# Substitutions in a minibinder against a DUF771 protein

The target is a DUF771 domain-containing protein from Lactiplantibacillus plantarum, and the sequence used may be just one domain of it.

Target sequence: MSQLVELPIDKIMIEIPDDMRLVPKDASTNDSLVGRTWRMQELREWCGNKDEKWVRKNILANPKYRDELKDMERDHTLIWSNGPGSPWRFKANVMAEFLDRHWSELPW

The site combines the strands and loops near the target's N-terminus with helical surface and the C-terminal tail. The binder is an 84-residue minibinder with two helices.

Starting design: SDDLAGKPKAEQLRILRRRLRMLTRSRRQLLRKRAELRRRLARAGGAEAADLRRKIRMASSYIRQIEEAMRRTRRRIRRVEAAN

Here is the predicted structure of the unmutated complex.
Amino acid sequence: MSQLVELPIDKIMIEIPDDMRLVPKDASTNDSLVGRTWRMQELREWCGNKDEKWVRKNILANPKYRDELKDMERDHTLIWSNGPGSPWRFKANVMAEFLDRHWSELPW
Amino acid sequence: SDDLAGKPKAEQLRILRRRLRMLTRSRRQLLRKRAELRRRLARAGGAEAADLRRKIRMASSYIRQIEEAMRRTRRRIRRVEAAN
Repeated sequence: MSQLVELPIDKIMIEIPDDMRLVPKDASTNDSLVGRTWRMQELREWCGNKDEKWVRKNILANPKYRDELKDMERDHTLIWSNGPGSPWRFKANVMAEFLDRHWSELPW
Repeated sequence: SDDLAGKPKAEQLRILRRRLRMLTRSRRQLLRKRAELRRRLARAGGAEAADLRRKIRMASSYIRQIEEAMRRTRRRIRRVEAAN
């Protein structure tokens, strides 16, 4: 037996086995990000596949966010790349929350 | 999980293979929707972009859950096939 399930994603309907349950994630929380670390590629994907230059120019090197990013660096939730072998690191839930707060300010 | 235990092997495999096809189809639907959402996000801003990011995260979560169910189903098929 199977069931049709409407997902809260643009009204998509999918068919799954009737003994299966899909766990909805709260879109307003970052629970799936807690404990996760991002490199630049994950951050880029979060931003809708913007290239690294866009991310660096408009977010990481933007003077508007300098104080906030310094706080994140002090807390070790952001680690700046220092060349090859020293990749960017971001605490995913913290970086995602930062982006949500500043979303309307960015030049998407 | 015991729903199959009393059935003939051939019937168990038919049920499990149908289950696997269903999950595969649904995974494909979600992948297509996520790709659409990602394309829209590239041109979106403001509240629309935030909403699209949330939907992309939800789609990815559902895809992972379906992929795990597919792995479990494949393992069950292998066990039934080997139980001769």

All structures and changes in binding described here are computed, and none has been confirmed by measurement. Each mutant is built on and compared with the incumbent, the best design so far. Substitutions always refer to the binder. The first incumbent is the starting design, which the prediction cannot place reliably on the target.

## 1. I66W

I66, in helix 2, has no dependable contacts and becomes a bulky tryptophan. The mutant is predicted to underperform the incumbent and is dropped. Its placement is also uncertain, so contacts cannot explain the decline.

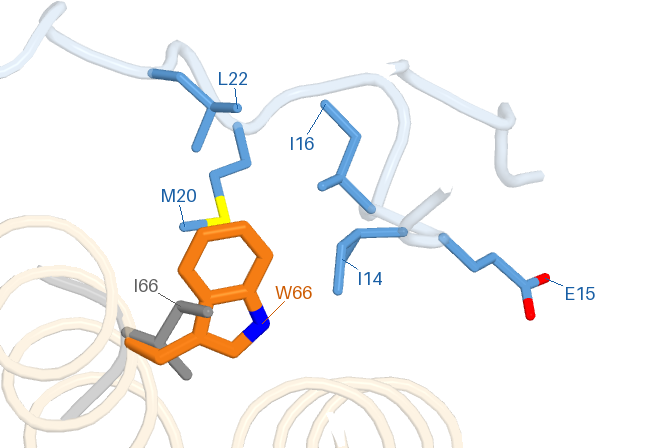
I66W near target I14, I16, M20 and L22, with the old binder overlaid on the new pose, the old side chain gray, the new one orange and target residues blue. These views use one predicted model apiece and draw its polar contacts as dashes; the description keeps to bonds found in a majority of the models.

## 2. R25N

R25, in helix 1 and without a known partner, becomes a shorter, neutral asparagine. Predicted binding holds about steady. The pose remains unresolved, and the incumbent stays.

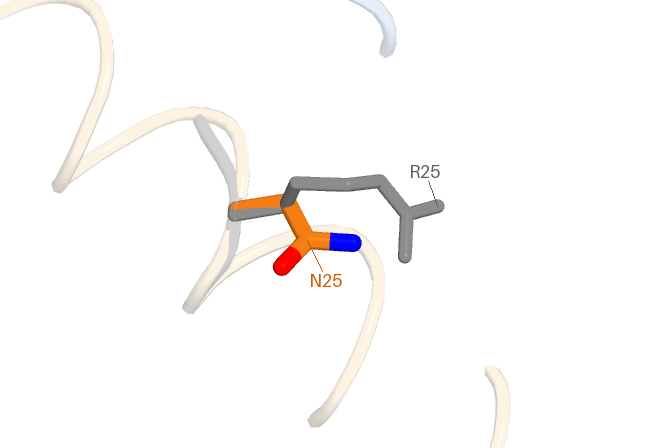
R25N with the old binder overlaid on the new pose and no target residue near enough to draw.

## 3. E36R

This substitution reverses the charge of E36, a helix 1 residue with no established contacts. The variant shows essentially unchanged predicted binding and is not kept. R36 finds no lasting partner on the target.

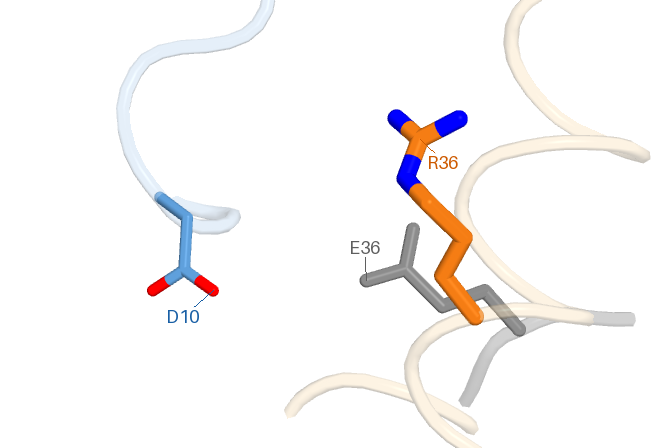
E36R beside target D10.

## 4. M22I

M22, in helix 1, likewise has no assignable contacts and becomes a branched isoleucine. Compared with the incumbent, M22I produces roughly equivalent predicted binding. I22 rests against target E15 and I16, but this brings no clear advantage, and methionine stays.

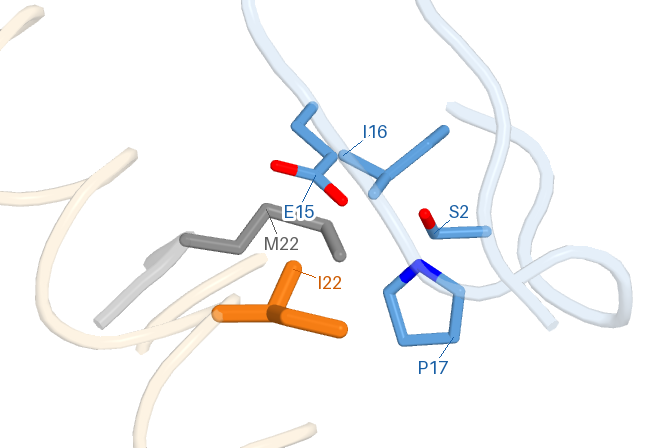
M22I beside target S2, E15, I16 and P17.

## 5. T24I/R43K

In helix 1, T24 becomes hydrophobic and R43 becomes another basic residue; neither has a known partner. The mutant is predicted to perform like the incumbent. It still lacks a trustworthy pose, and both substitutions are set aside.

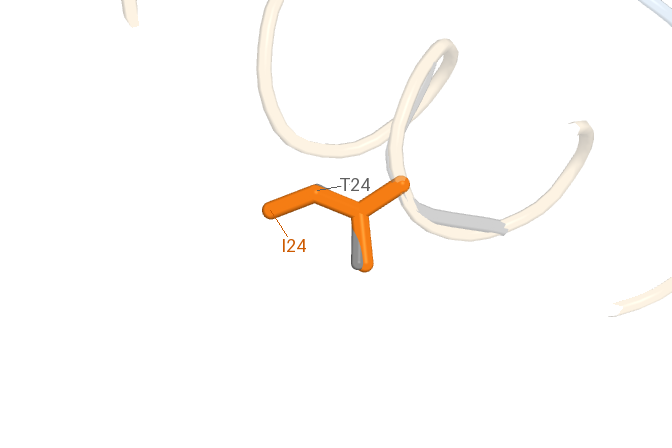
T24I with the old binder overlaid on the new pose and no target residue within drawing range.

## 6. R53Y

An aromatic ring replaces the charge of R53 in helix 2, whose contacts are undefined. The takeaway is that predicted binding barely moves. Y53 cannot be placed with confidence either, and the incumbent stands.

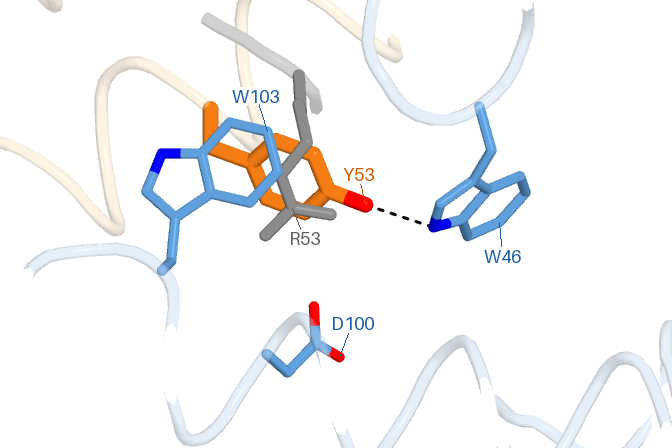
R53Y near target W46, D100 and W103.

## 7. R38K/R57Q

R38 in helix 1 becomes lysine and R57 in helix 2 becomes glutamine, neither starting with reliable contacts. The variant shows about the same predicted binding and is discarded. K38 makes no consistent contact, while Q57 only grazes target K25 and N30.

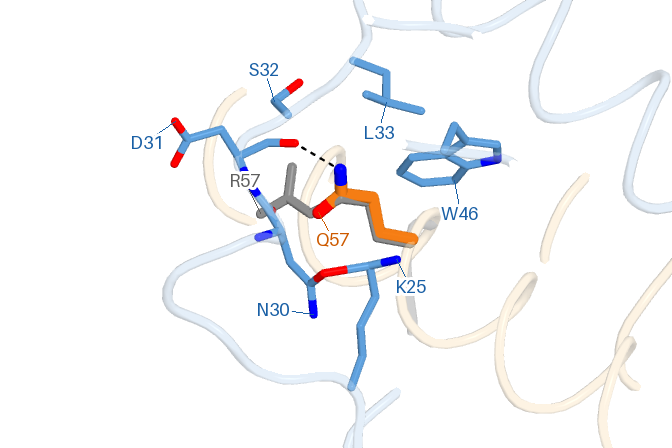
R57Q near target K25, N30, D31 and W46, with the old binder overlaid on the new pose.

## 8. R71V

R71, in helix 2 and also without defined contacts, becomes a small, nonpolar valine. R71V produces tighter predicted binding and becomes the incumbent. V71 sits against target W103, and the binder now has an interface that can be described. A hydrophobic side chain probably suits the indole ring here better than a long, charged one that is costly to bury.

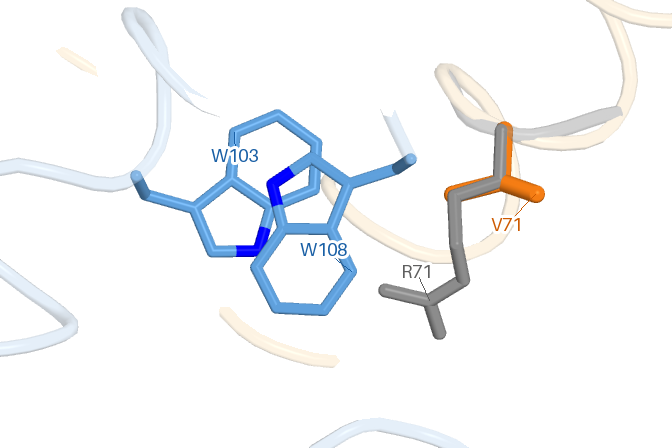
R71V beside target W103 and W108, with the old binder overlaid on the new pose.

## 9. R40K

R40, in helix 1, forms a salt bridge with target D10. With lysine there, the mutant is predicted to match the incumbent. K40 keeps the bridge, and binder L30 picks up target I14. Either basic side chain seems adequate, and arginine stays.

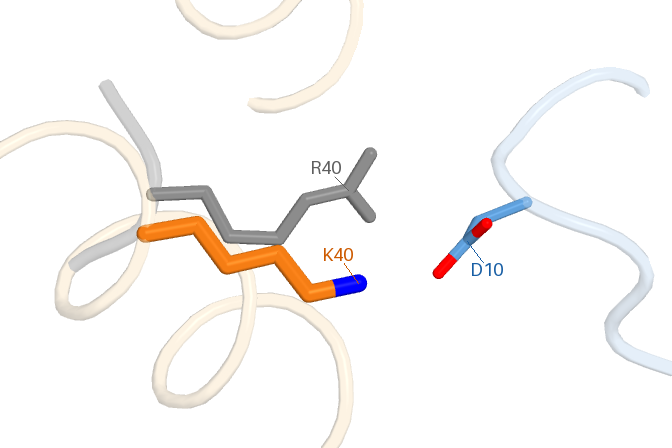
R40K beside target D10.

## 10. S26P/E67D

S26, in helix 1, touches target I14 and hydrogen-bonds to the backbone of E15. E67, in helix 2, lies against target W103, close to the like-charged D100. With proline and aspartate in their places, predicted binding deteriorates, and the pair is rejected.

P26 touches target I14 and I16 but loses the hydrogen bond, and the shorter D67 has no stable contact. Binder M22 also leaves target E15 and I16, and binder R25 loses its salt bridge to E15, although binder K33 and K55 gain contacts at target I9 and D10. Proline may distort the helix, or aspartate may fall short of the tryptophan; this mutant cannot separate the two.

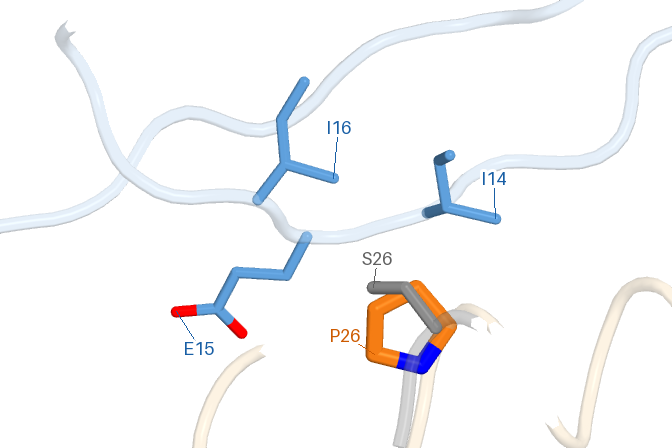
S26P beside target I14, E15 and I16, with the old binder overlaid on the new pose.

## 11. R34N

R34, in helix 1, makes a salt bridge with target D100 and becomes asparagine. The variant shows poorer predicted binding and is dropped. N34 has no steady partner, binder R27 lets go of target D100 and W103, and binder L37 leaves target D10. New contacts around target I9, D10 and I14 do not compensate. The arginine's reach and charge likely hold this part of the helix against the acidic patch.

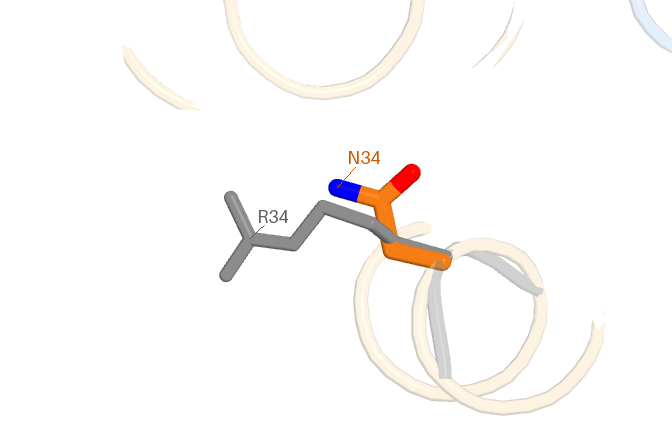
R34N, with no target residue close enough to draw.

## 12. R57A

R57, in helix 2, forms a salt bridge with target D26 and touches A27. Trimming it to alanine produces tighter predicted binding, and R57A is carried forward. A57 meets target K25 and binder L30 gains target I14, while binder L37 and K55 lose contact with target D10 and I9, respectively.

The salt bridge is evidently dispensable. A small side chain may let the helix settle closer to this loop. Glutamine brought no gain here in mutant 7, though it is larger and was paired with R38K in a different background.

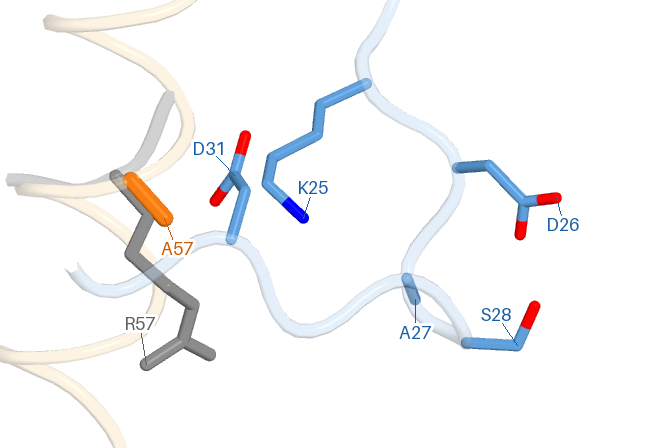
R57A beside target K25, D26, A27, S28 and D31.

## 13. L23S

L23, in helix 1, nestles against target P17 and M20 and becomes a small, polar serine. The mutant is predicted to outperform the incumbent and replaces it. S23 only brushes those residues, but binder R19 now reaches target D19 and binder I66 reaches target M20. Meanwhile, binder R25 and S26 lose their polar links to target E15, and binder L30 leaves target I14. Removing bulk may let neighbors approach the loop, but such mixed contact changes do not fully explain the gain.

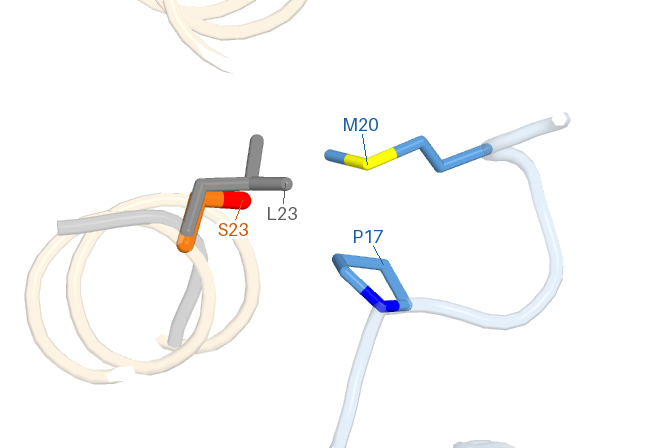
L23S beside target P17 and M20.

## 14. M22V/K33P

Both positions lie in helix 1. M22 covers target S2, E15, I16 and P17, while K33 lies along target I9 and I12 and forms a salt bridge with D10. With valine and proline substituted, predicted binding deteriorates sharply, and the incumbent stays.

V22 keeps the methionine's partners, but P33 retains only target I12. Binder Q29 loses target I14 and its hydrogen bond to the M13 backbone, despite restored contacts from binder R25, S26 and L30. Proline is the likelier cause, since it removes a charge and lacks the amide hydrogen a helix needs, but this pair alone cannot establish that.

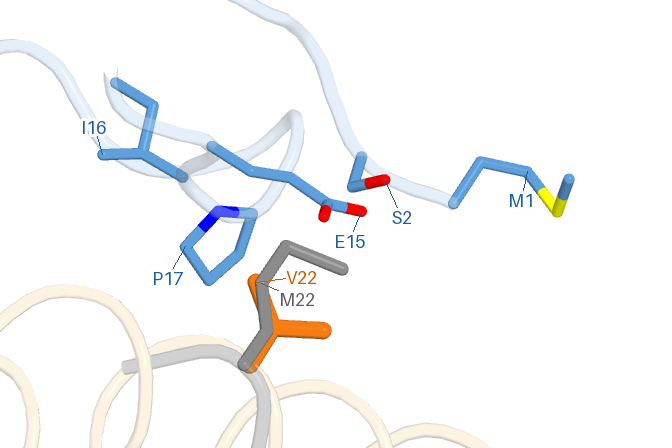
M22V beside target M1, S2, E15, I16 and P17.

## 15. M22V

Valine alone now replaces M22, which contacts target S2 and E15 through P17. The variant shows essentially unchanged predicted binding and is not adopted. V22 gives up target S2 but holds the rest, and binder S26 and K33 add contacts with target I14 and D10. As isoleucine also suggested, this position seems to accept different hydrophobic shapes. That points to K33P as the main source of the loss in mutant 14.

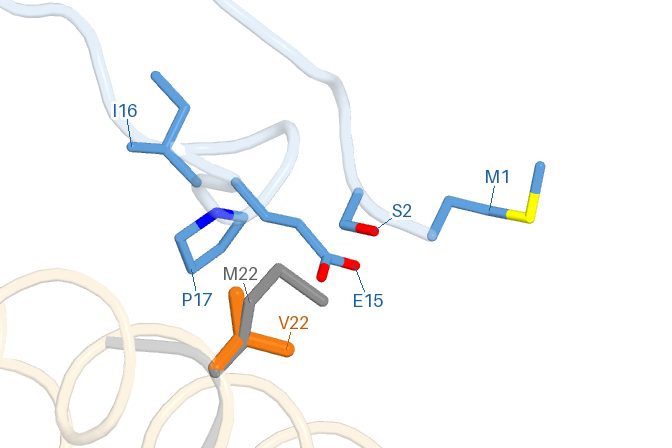
M22V on its own, beside target M1, S2, E15, I16 and P17.

## 16. S61W/V71L

Both helix 2 residues grow larger. S61 touches target K25, and V71 touches target W103 and W108. Together the substitutions produce tighter predicted binding, and both are carried forward.

W61 spreads over target P24, K25, T29 and D31 and hydrogen-bonds to the V23 backbone, while L71 keeps both tryptophans. Binder L30 regains target I14. On the cost side, binder A57, M70 and R74 lose contacts with target K25, W103 and L106, respectively, and binder R78 approaches the like-charged target K50. The broad indole is a plausible source of the gain, but neither substitution is tested alone.

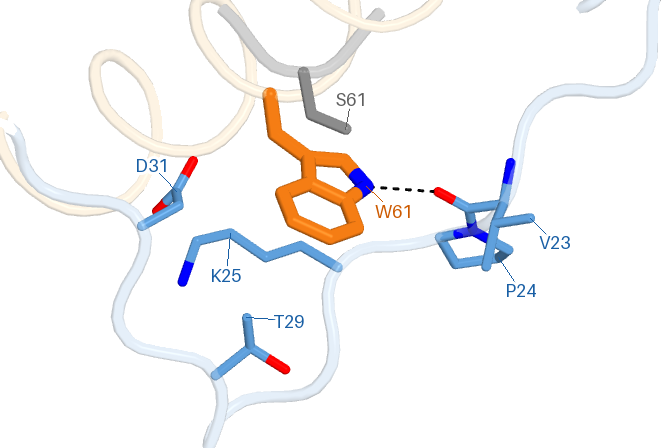
S61W beside target V23, P24, K25, T29 and D31.

## 17. Y62M

Y62, in helix 2, sits among target L7, I9, L22 and P24 and becomes a flexible methionine. The mutant is predicted to underperform the incumbent by a wide margin and is rejected. M62 keeps only target L7 and L22. Binder W61 touches target V23 but loses its backbone hydrogen bond, and binder Q29 and L30 lose target I12 and L7, respectively, though binder K55 gains target I9. The rigid ring probably fills this hydrophobic patch and steadies its neighbors in a way methionine cannot.

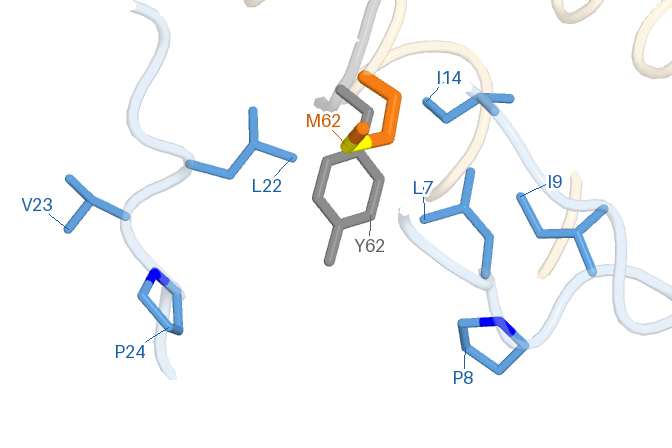
Y62M among target L7, P8, I9, I14, L22, V23 and P24.

## The best design

Mutant 16 is the best overall, carrying L23S/R57A/S61W/R71L relative to the start. It is predicted to bind far better than the starting design, with a confidently modelled interface.

Final sequence: SDDLAGKPKAEQLRILRRRLRMSTRSRRQLLRKRAELRRRLARAGGAEAADLRRKIAMASWYIRQIEEAMLRTRRRIRRVEAAN

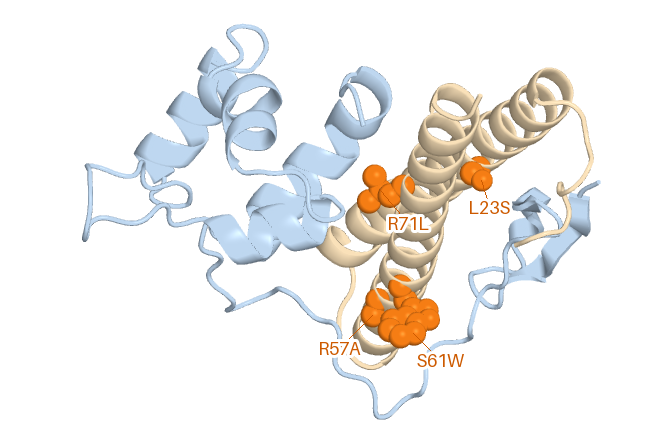
The final complex, with the target pale blue, the binder pale orange and side chains that differ from the start as orange spheres.

## What this target wants

The predictions favor hydrophobic coverage of two regions. Binder Y62 and L30 cover the patch around target L7, with an aromatic ring preferred over methionine at 62 and W61 lying across the adjacent loop. An aliphatic residue at binder position 71, valine or leucine, suits target W103 and W108. Binder position 22 tolerates methionine, isoleucine or valine against target E15 to P17.

Long basic side chains meet the target's acidic residues in the model. Binder R27, R34 and R38 face target E97 and D100, and binder K33, R40 and K55 surround target D10, with lysine serving equally at 40. Binder Q29, W61 and Q65 add hydrogen bonds to the target backbone.

The predictions also favor small residues at binder positions 23 and 57, even at the cost of existing contacts. They argue against shortening and neutralizing R34, replacing Y62 with methionine, and putting proline in helix 1, although both prolines were tested only alongside another substitution.